A binder for this site on DNA polymerase III subunit chi from Comamonadaceae had to cover a chemically mixed surface. Aromatic side chains, prolines and a methionine lay across helices and loops among acidic and polar groups, which are costly to take out of water unless they find a partner.

The target sequence: MSQALALPTEVAFHFNAADKLQYAVRLLRKAYAKGARLHVLADAGLSGHLDAELWQSIPGDFVPHCLDMAAPSMLAQSPIVIGPSVLDVDPAVPILVNLDGQLPDPGRIGRYQRVIEVVSTGIQDRELARSRWRWYQSSGIVPVRHDVAAALSSGRRG

The starting minibinder, 85 residues long: MLEFSEEAEEAFLELEEKLREEGFDDLAEFGRRTRDLIKEFYKAAAEKGGKMSEEEIEKWADNQNKLLAWFIKLVKARKAEKAAQ

Predicted structure:
């Protein structure tokens, strides 16, 4: 029985993010303000841009974070870890934010209780997201949809 | 209030140098980024008209304290990790 894939209990697709980087910054600020600990899965390029953007936050908006290649003591003390290899990072955290178009490693995704899949407005990114959605469904998870554009107009940004 | 004093900057530079001497280059770089962020805030505040409300000053002070507290926590954790090896 332990051979079955462990799965997150909640998956949400945040779609219509016209600017994925800016949406990620707002999402992280809100999550940190609520005391969340999380990983952000992103390729090296986007990880670097997100890191730079978070360091340019002034005033009152700085979000403690580090990259996934940081030393163990830094990984342990950072509420948010960002990078292409976060699924391999210790200690475990309950939330994964996926900014990448690829499915997170199925053998490791069960480390997280909640997964937030971020989808831009780009055609290719949406096609990749549909593939990830189907995988979650076939694995027994019913993902929830969250329209970023509608949420922004209702003031749900943070 | 809105001044990053020469004393504060020298304290950062001394800490950064000590961290590099101890082989903690990543923490020294973190210290440099922290120092730069604080300096950029004071520069932006001056450009915004030179005066901030009391509420804005208090918010900035809280944020700076949280950032500094986190940096100190990182340094302490690194030293504790090394001591256990």

All structures and outcomes here came from a structure prediction model, and none was measured. The binder initially met the target with two helices. From helix 2, Phe30 and Arg33 lay against target Trp55, Arg33 formed a salt bridge with target Asp51, and Leu37 touched target Phe62. Helix 3 ran from the target loop around Pro59, past Phe62 and Pro64, to the target helix bearing Ser73, Met74 and Gln77. Each mutant was made from the best design so far, the parent, and compared with it.

The first mutant carried W70F in helix 3, where the tryptophan had contacted target Phe62, Pro64, His65 and Ser78 and hydrogen-bonded to the backbone of Gln77. The modelled interface improved, and this mutant became the parent. Phenylalanine kept only target Pro64 and Ser78, while binder Leu67 gained target Trp55 and binder Leu37 lost target Phe62. The smaller ring may have let the helix settle more comfortably, outweighing the lost hydrogen bond.

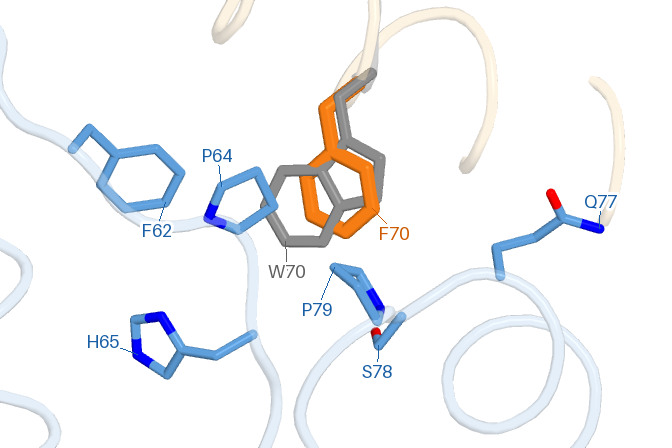
W70F, with the old side chain gray, the new one orange, and target Phe62, Pro64, His65, Gln77, Ser78 and Pro79 blue. These views use one predicted model apiece and draw its polar contacts as dashes; only those that persist from model to model count as bonds in the text.

L74E put a carboxylate on helix 3 where leucine had rested against target Met74 and Gln77. The mutant ranked worse. Glutamate hydrogen-bonded to target Ser73, Gln77 and the backbone of Met74, while packing elsewhere shifted, with binder Leu67 leaving target Trp55. The new bonds probably did not repay the cost of partly burying a charge.

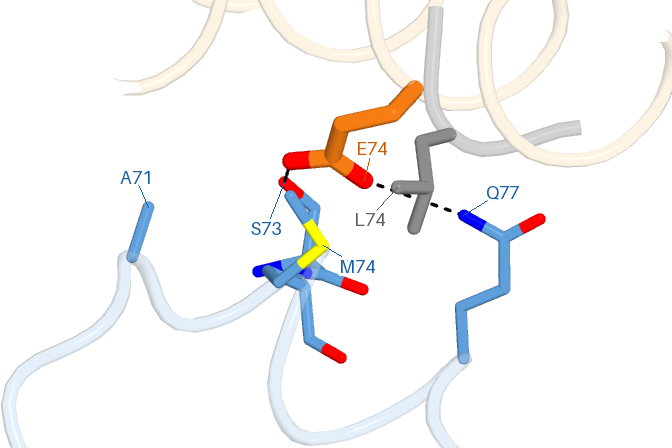
L74E beside target Ala71, Ser73, Met74 and Gln77.

F70I and E81A came together in helix 3. Binder Phe70 had lain on target Pro64 and Ser78, whereas Glu81 had only grazed target Pro72 and Ser73. The pair was predicted to be strongly deleterious. The binder could not be placed with confidence, so no new contacts could be read. A branched side chain may be a poor substitute for the flat ring, but the two edits were not separated.

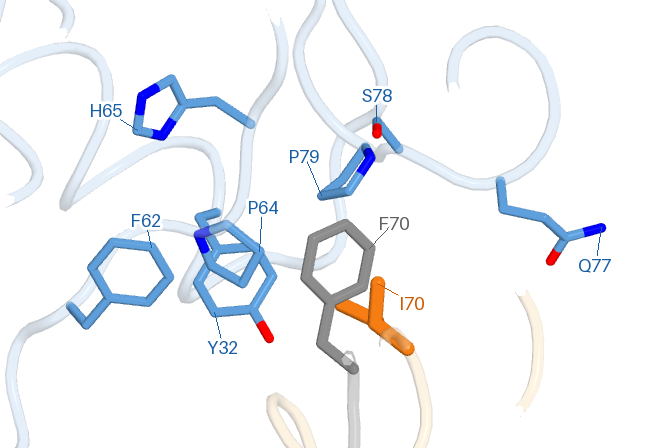
F70I among target residues including Phe62, Pro64, Ser78 and Pro79.

In helix 2, T34M lengthened a side chain that had just reached target Trp55. The edit was predicted to be neutral and was not kept. Methionine made equally little contact with the indole, and binder Leu37 lost a contact with target Ile58. The extra hydrophobic length apparently found nothing useful to cover.

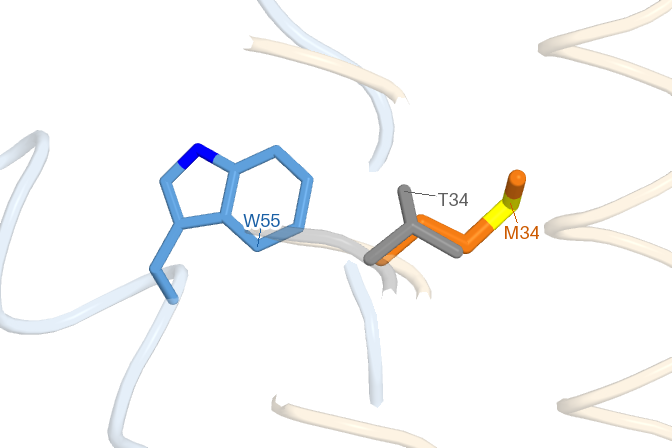
T34M next to target Trp55.

The next mutant combined R33Q in helix 2 with A77Q in helix 3. The arginine had paired with target Asp51 and leaned on Trp55, and the alanine had sat against target Gln77. The modelled interface deteriorated sharply. Binder Gln33 still met the tryptophan but could not form the salt bridge, and the binder's new Gln77 only brushed target Ser73 and Gln77. The lost charge pair was a plausible cause, though either edit could have contributed.

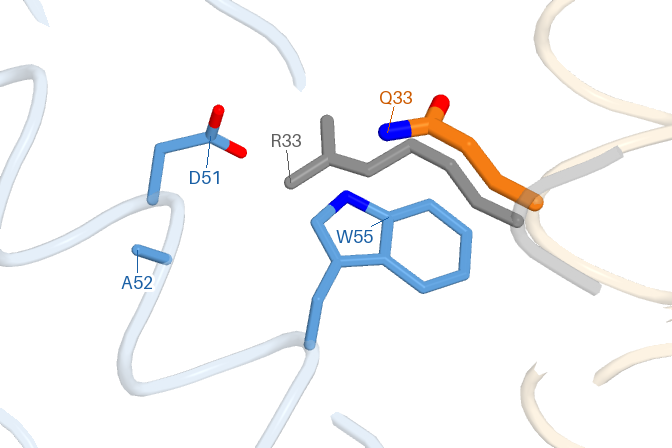
R33Q with target Asp51, Ala52 and Trp55.

L27I in helix 2 and E81D in helix 3 altered two peripheral residues, the leucine faintly touching target Met74 and the glutamate target Pro72 and Ser73. This mutant ranked far worse. Both replacements made firmer contact, isoleucine with target Met74 and aspartate with target Ser73, but binder Arg78 lost its hydrogen bond to that serine. That loss may have mattered more than the added packing, although it could not be assigned to either edit.

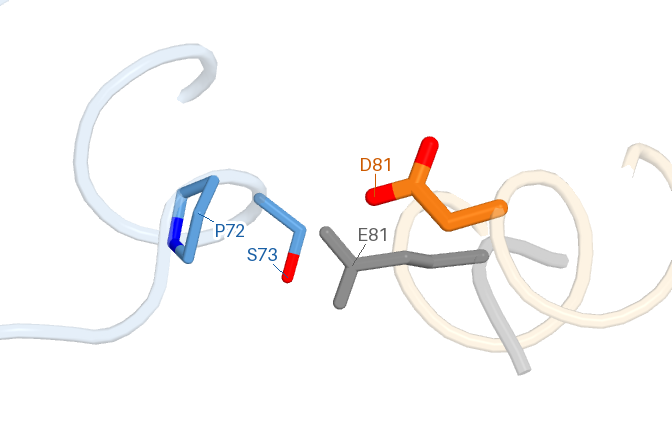
E81D near target Pro72 and Ser73.

F70S exchanged the helix 3 ring lying on target Pro64 and Ser78 for a small polar group. It was predicted to be highly deleterious. Serine retained only the proline contact, and binder Leu37's return to target Phe62 did not compensate. Since phenylalanine had outranked both tryptophan and serine, the position seemed to need a substantial nonpolar face of a particular size.

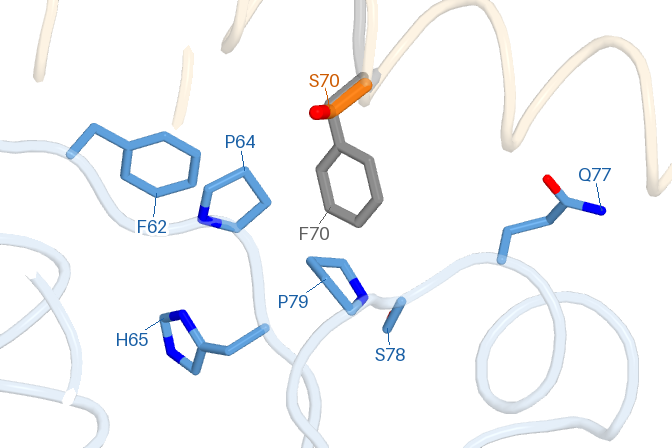
F70S facing target Phe62, Pro64, His65, Gln77, Ser78 and Pro79.

K59F and E81K lay toward opposite ends of helix 3, where the lysine had skimmed target Asp61 and the glutamate target Pro72 and Ser73. The modelled interface deteriorated. Binder Phe59 settled against target Gly60, while Lys81 found no lasting partner. Removing a positive charge near the target aspartate, or adding one close to binder Arg78, could have been unfavorable, but the contacts did not single out a cause.

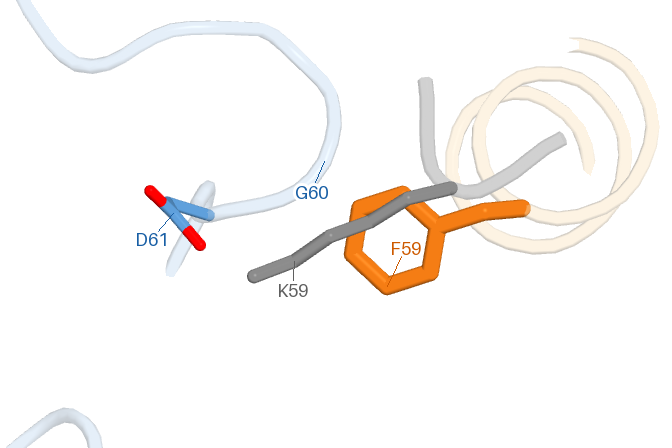
K59F by target Gly60 and Asp61.

R33Y, made alone, replaced the helix 2 arginine that had engaged target Asp51 and Trp55. A large deterioration of the modelled interface followed. Tyrosine stayed against the tryptophan, but the salt bridge vanished, as did binder Leu67's contact with target Trp55. Glutamine and tyrosine had both preserved packing here without the charge, which suggested that pairing with the aspartate was the arginine's important contribution.

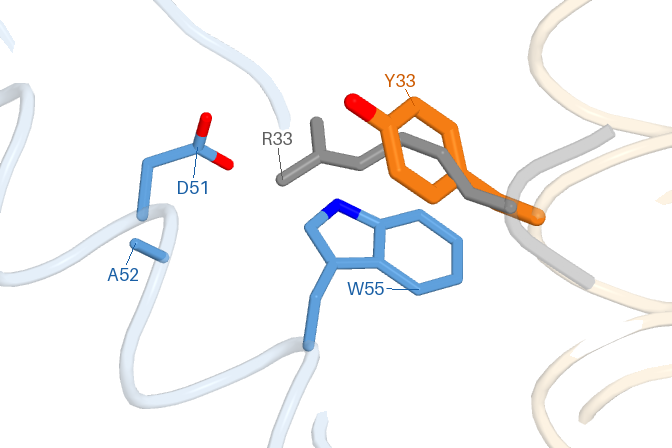
R33Y alongside target Asp51, Ala52 and Trp55.

K73L and R78K changed two basic residues in helix 3. Binder Lys73 had lain along target Gln77, and Arg78 had hydrogen-bonded to target Ser73. The mutant ranked much worse than the parent. Leucine maintained the glutamine contact, but Lys78 lost the hydrogen bond and only just reached target Ala71 and Ser73. Lysine preserves the charge without the reach or the multiple donors of a guanidinium group, so the geometry of that bond was a likely factor.

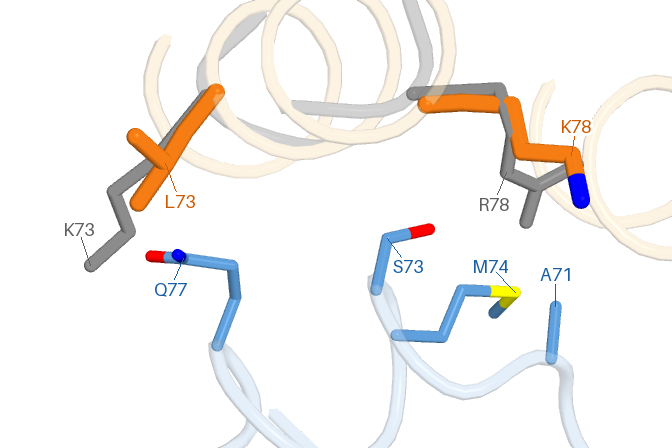
R78K and K73L with target Ala71, Ser73, Met74 and Gln77.

L74V shortened the helix 3 side chain that had covered target Met74 and Gln77. The edit was predicted to be deleterious. Valine still touched both residues and binder Phe70 gained target Gln77, but binder Leu37 left target Ile58 and binder Leu67 left target Trp55. The shorter, beta-branched side chain may have kept its partners by shifting the binder at the expense of packing farther along.

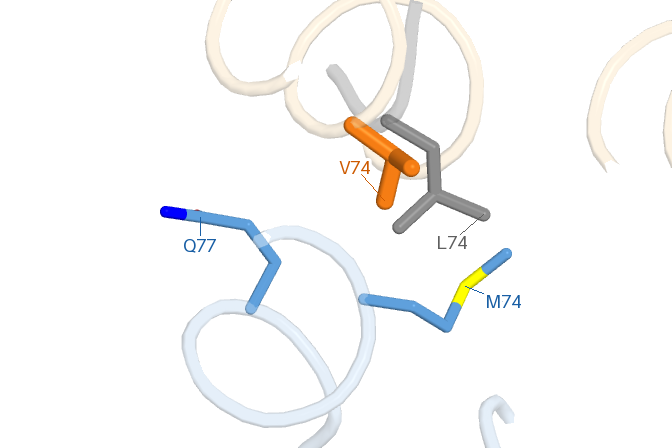
L74V against target Met74 and Gln77.

K73I removed the charge from the helix 3 lysine resting on target Gln77. The modelled interface was essentially unchanged, and the parent was retained. Isoleucine met the same glutamine, although binder Leu37 lost target Trp55 and Ile58. An aliphatic contact seemed sufficient here, which pointed toward R78K as the costlier half of the earlier pair, though leucine at position 73 was never tested alone.

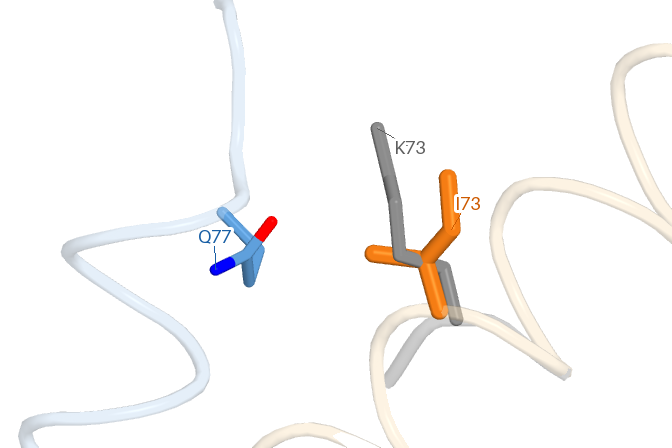
K73I beside target Gln77.

Another mutant joined F41Y in helix 2 to K59P in helix 3. In the parent, the phenylalanine had contacted target Ile58, and the lysine had only brushed target Asp61. The combination was predicted to be neutral and was not carried forward. Tyrosine lay on target Pro59 and hydrogen-bonded to the backbone of Gly60, while the binder's new proline had no consistent contact. Either both edits mattered little, or a gain from the hydroxyl was offset by putting proline in a helix.

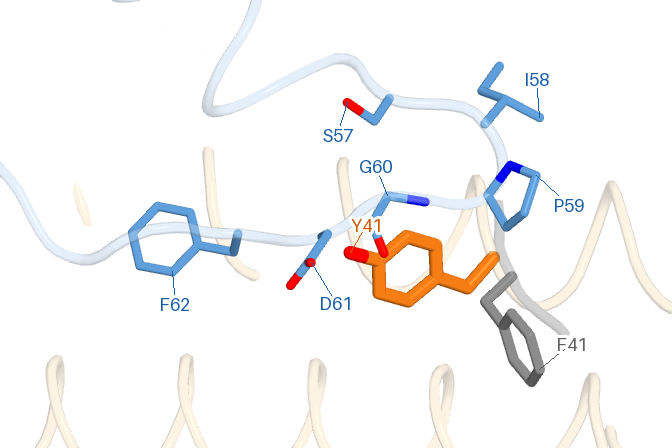
F41Y along the target stretch from Ser57 to Phe62.

K66R and L67V altered neighbors in the middle of helix 3. The lysine had made no stable contact with the target, and the leucine had sat on target Trp55 and Phe62. This mutant ranked better and became the new parent. Binder Arg66 reached across target Tyr32, Phe62 and Pro64 and hydrogen-bonded to the Phe62 backbone. Valine kept both of leucine's partners, and binder Leu37 and Phe70 each gained target Phe62, although Leu37 gave up target Ile58. A flat guanidinium group suits aromatic surfaces beside a backbone carbonyl, and the smaller valine may have allowed closer packing, but neither edit was isolated.

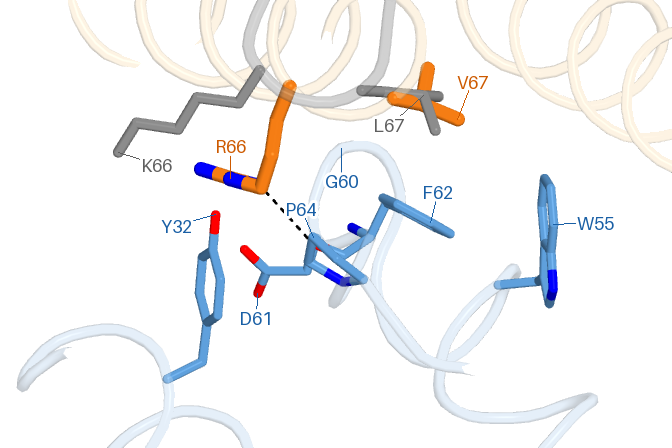
K66R and L67V among target Tyr32, Trp55, Gly60, Asp61, Phe62 and Pro64.

L74W introduced an indole into helix 3 in place of the leucine lying against target Met74 and Gln77. The modelled interface deteriorated greatly. Tryptophan contacted target Cys66 and Met74 and hydrogen-bonded to the methionine backbone, and binder Arg78 and Glu81 picked up contacts nearby. Farther away, however, binder Leu37, Asn63 and Arg66 lost target Trp55, Asp61 and Pro64, respectively. The bulky ring probably tilted the binder, trading central packing for contacts at one end.

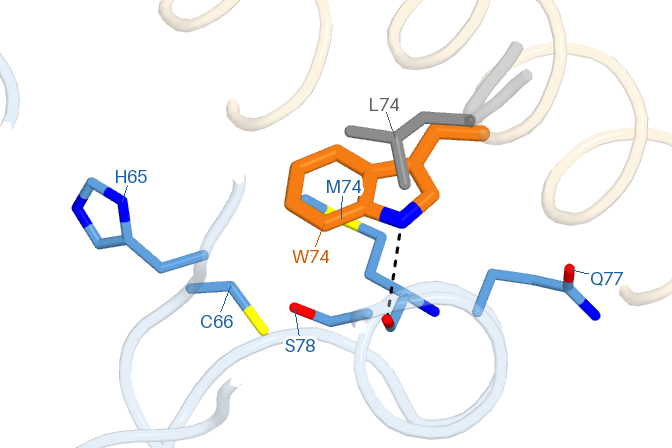
L74W with target His65, Cys66, Met74, Gln77 and Ser78.

E40P and F41I replaced adjacent helix 2 residues, neither of which had held a persistent target contact in this parent. Together they were predicted to be deleterious. Proline remained away from the target, and isoleucine only grazed target Gly60. The contacts did not explain the result, though proline, which lacks a backbone amide hydrogen, may have disturbed the helix carrying Arg33 and Leu37.

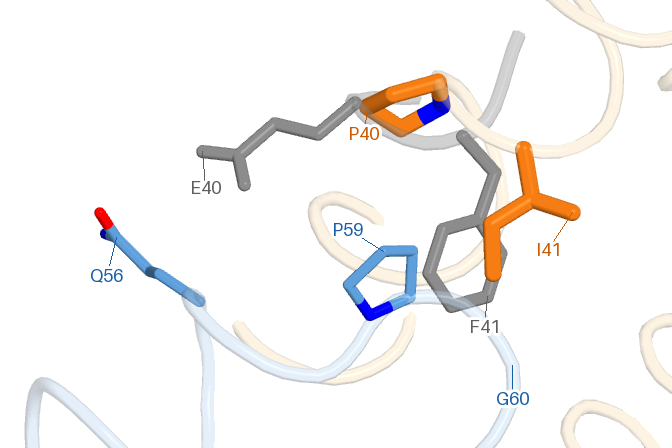
F41I and E40P near target Gln56, Pro59 and Gly60.

W60L trimmed a helix 3 tryptophan that had lightly touched target Pro59 and Gly60. The mutant ranked about level with the parent and was not kept. Leucine made no regular contact with the target, and binder Asn63 lost target Asp61. In this background the large ring apparently contributed little to the interface.

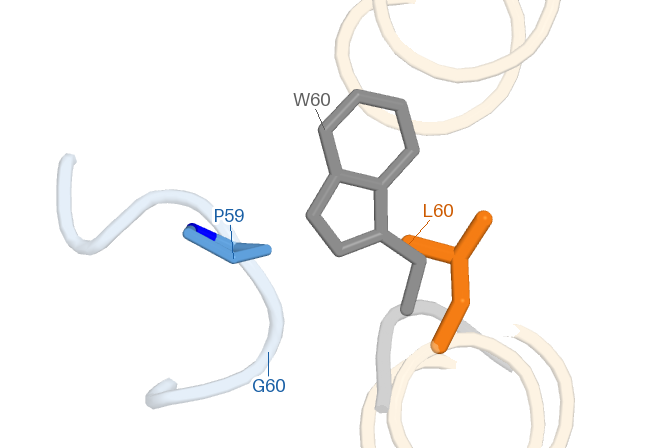
W60L next to target Pro59 and Gly60.

The best design overall carried W70F, K66R and L67V. It ranked far better than the starting minibinder, and its interface was predicted with confidence.

The final sequence: MLEFSEEAEEAFLELEEKLREEGFDDLAEFGRRTRDLIKEFYKAAAEKGGKMSEEEIEKWADNQNRVLAFFIKLVKARKAEKAAQ

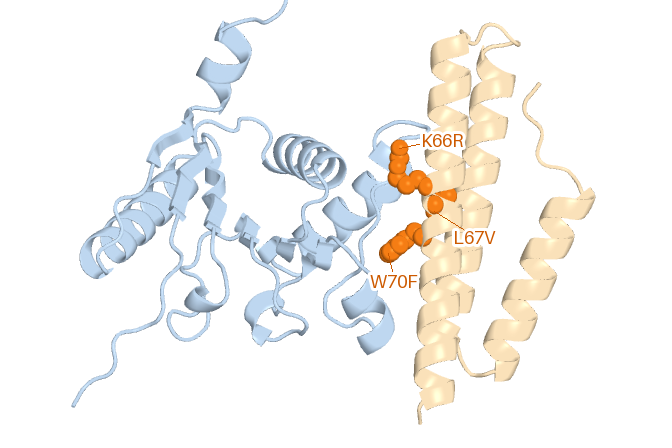
The whole final complex, with the target pale blue, the binder pale orange, and the W70F, K66R and L67V side chains as orange spheres.

The predictions favored a closely fitted nonpolar center supported by arginines with specific partners. Binder Phe30, Leu37 and Val67 between them covered target Trp55 and Phe62. Position 70 did best with phenylalanine, which finally lay on target Phe62, Pro64, Ser78 and Pro79, and position 74 did best with leucine against target Met74 and Gln77. Binder Arg33 paired with target Asp51 and binder Arg78 hydrogen-bonded to target Ser73, and mutants that lost either interaction ranked far worse. Binder Arg66, favored in combination with Val67, added packing on target Tyr32, Phe62 and Pro64 and a bond to the Phe62 backbone. Binder positions 34, 60 and 73 each tolerated a single aliphatic replacement without gain.

The predictions disfavored a small polar residue at position 70, a charged, shorter or much bulkier one at position 74, and the replacements tried for Arg33 and Arg78. They also suggested caution with Glu81 and with proline in helix 2, although those edits came only in pairs. Extra local contacts or hydrogen bonds were not enough by themselves, and this target appeared to prefer side chains sized to keep both binder helices seated over its Trp55 and Phe62.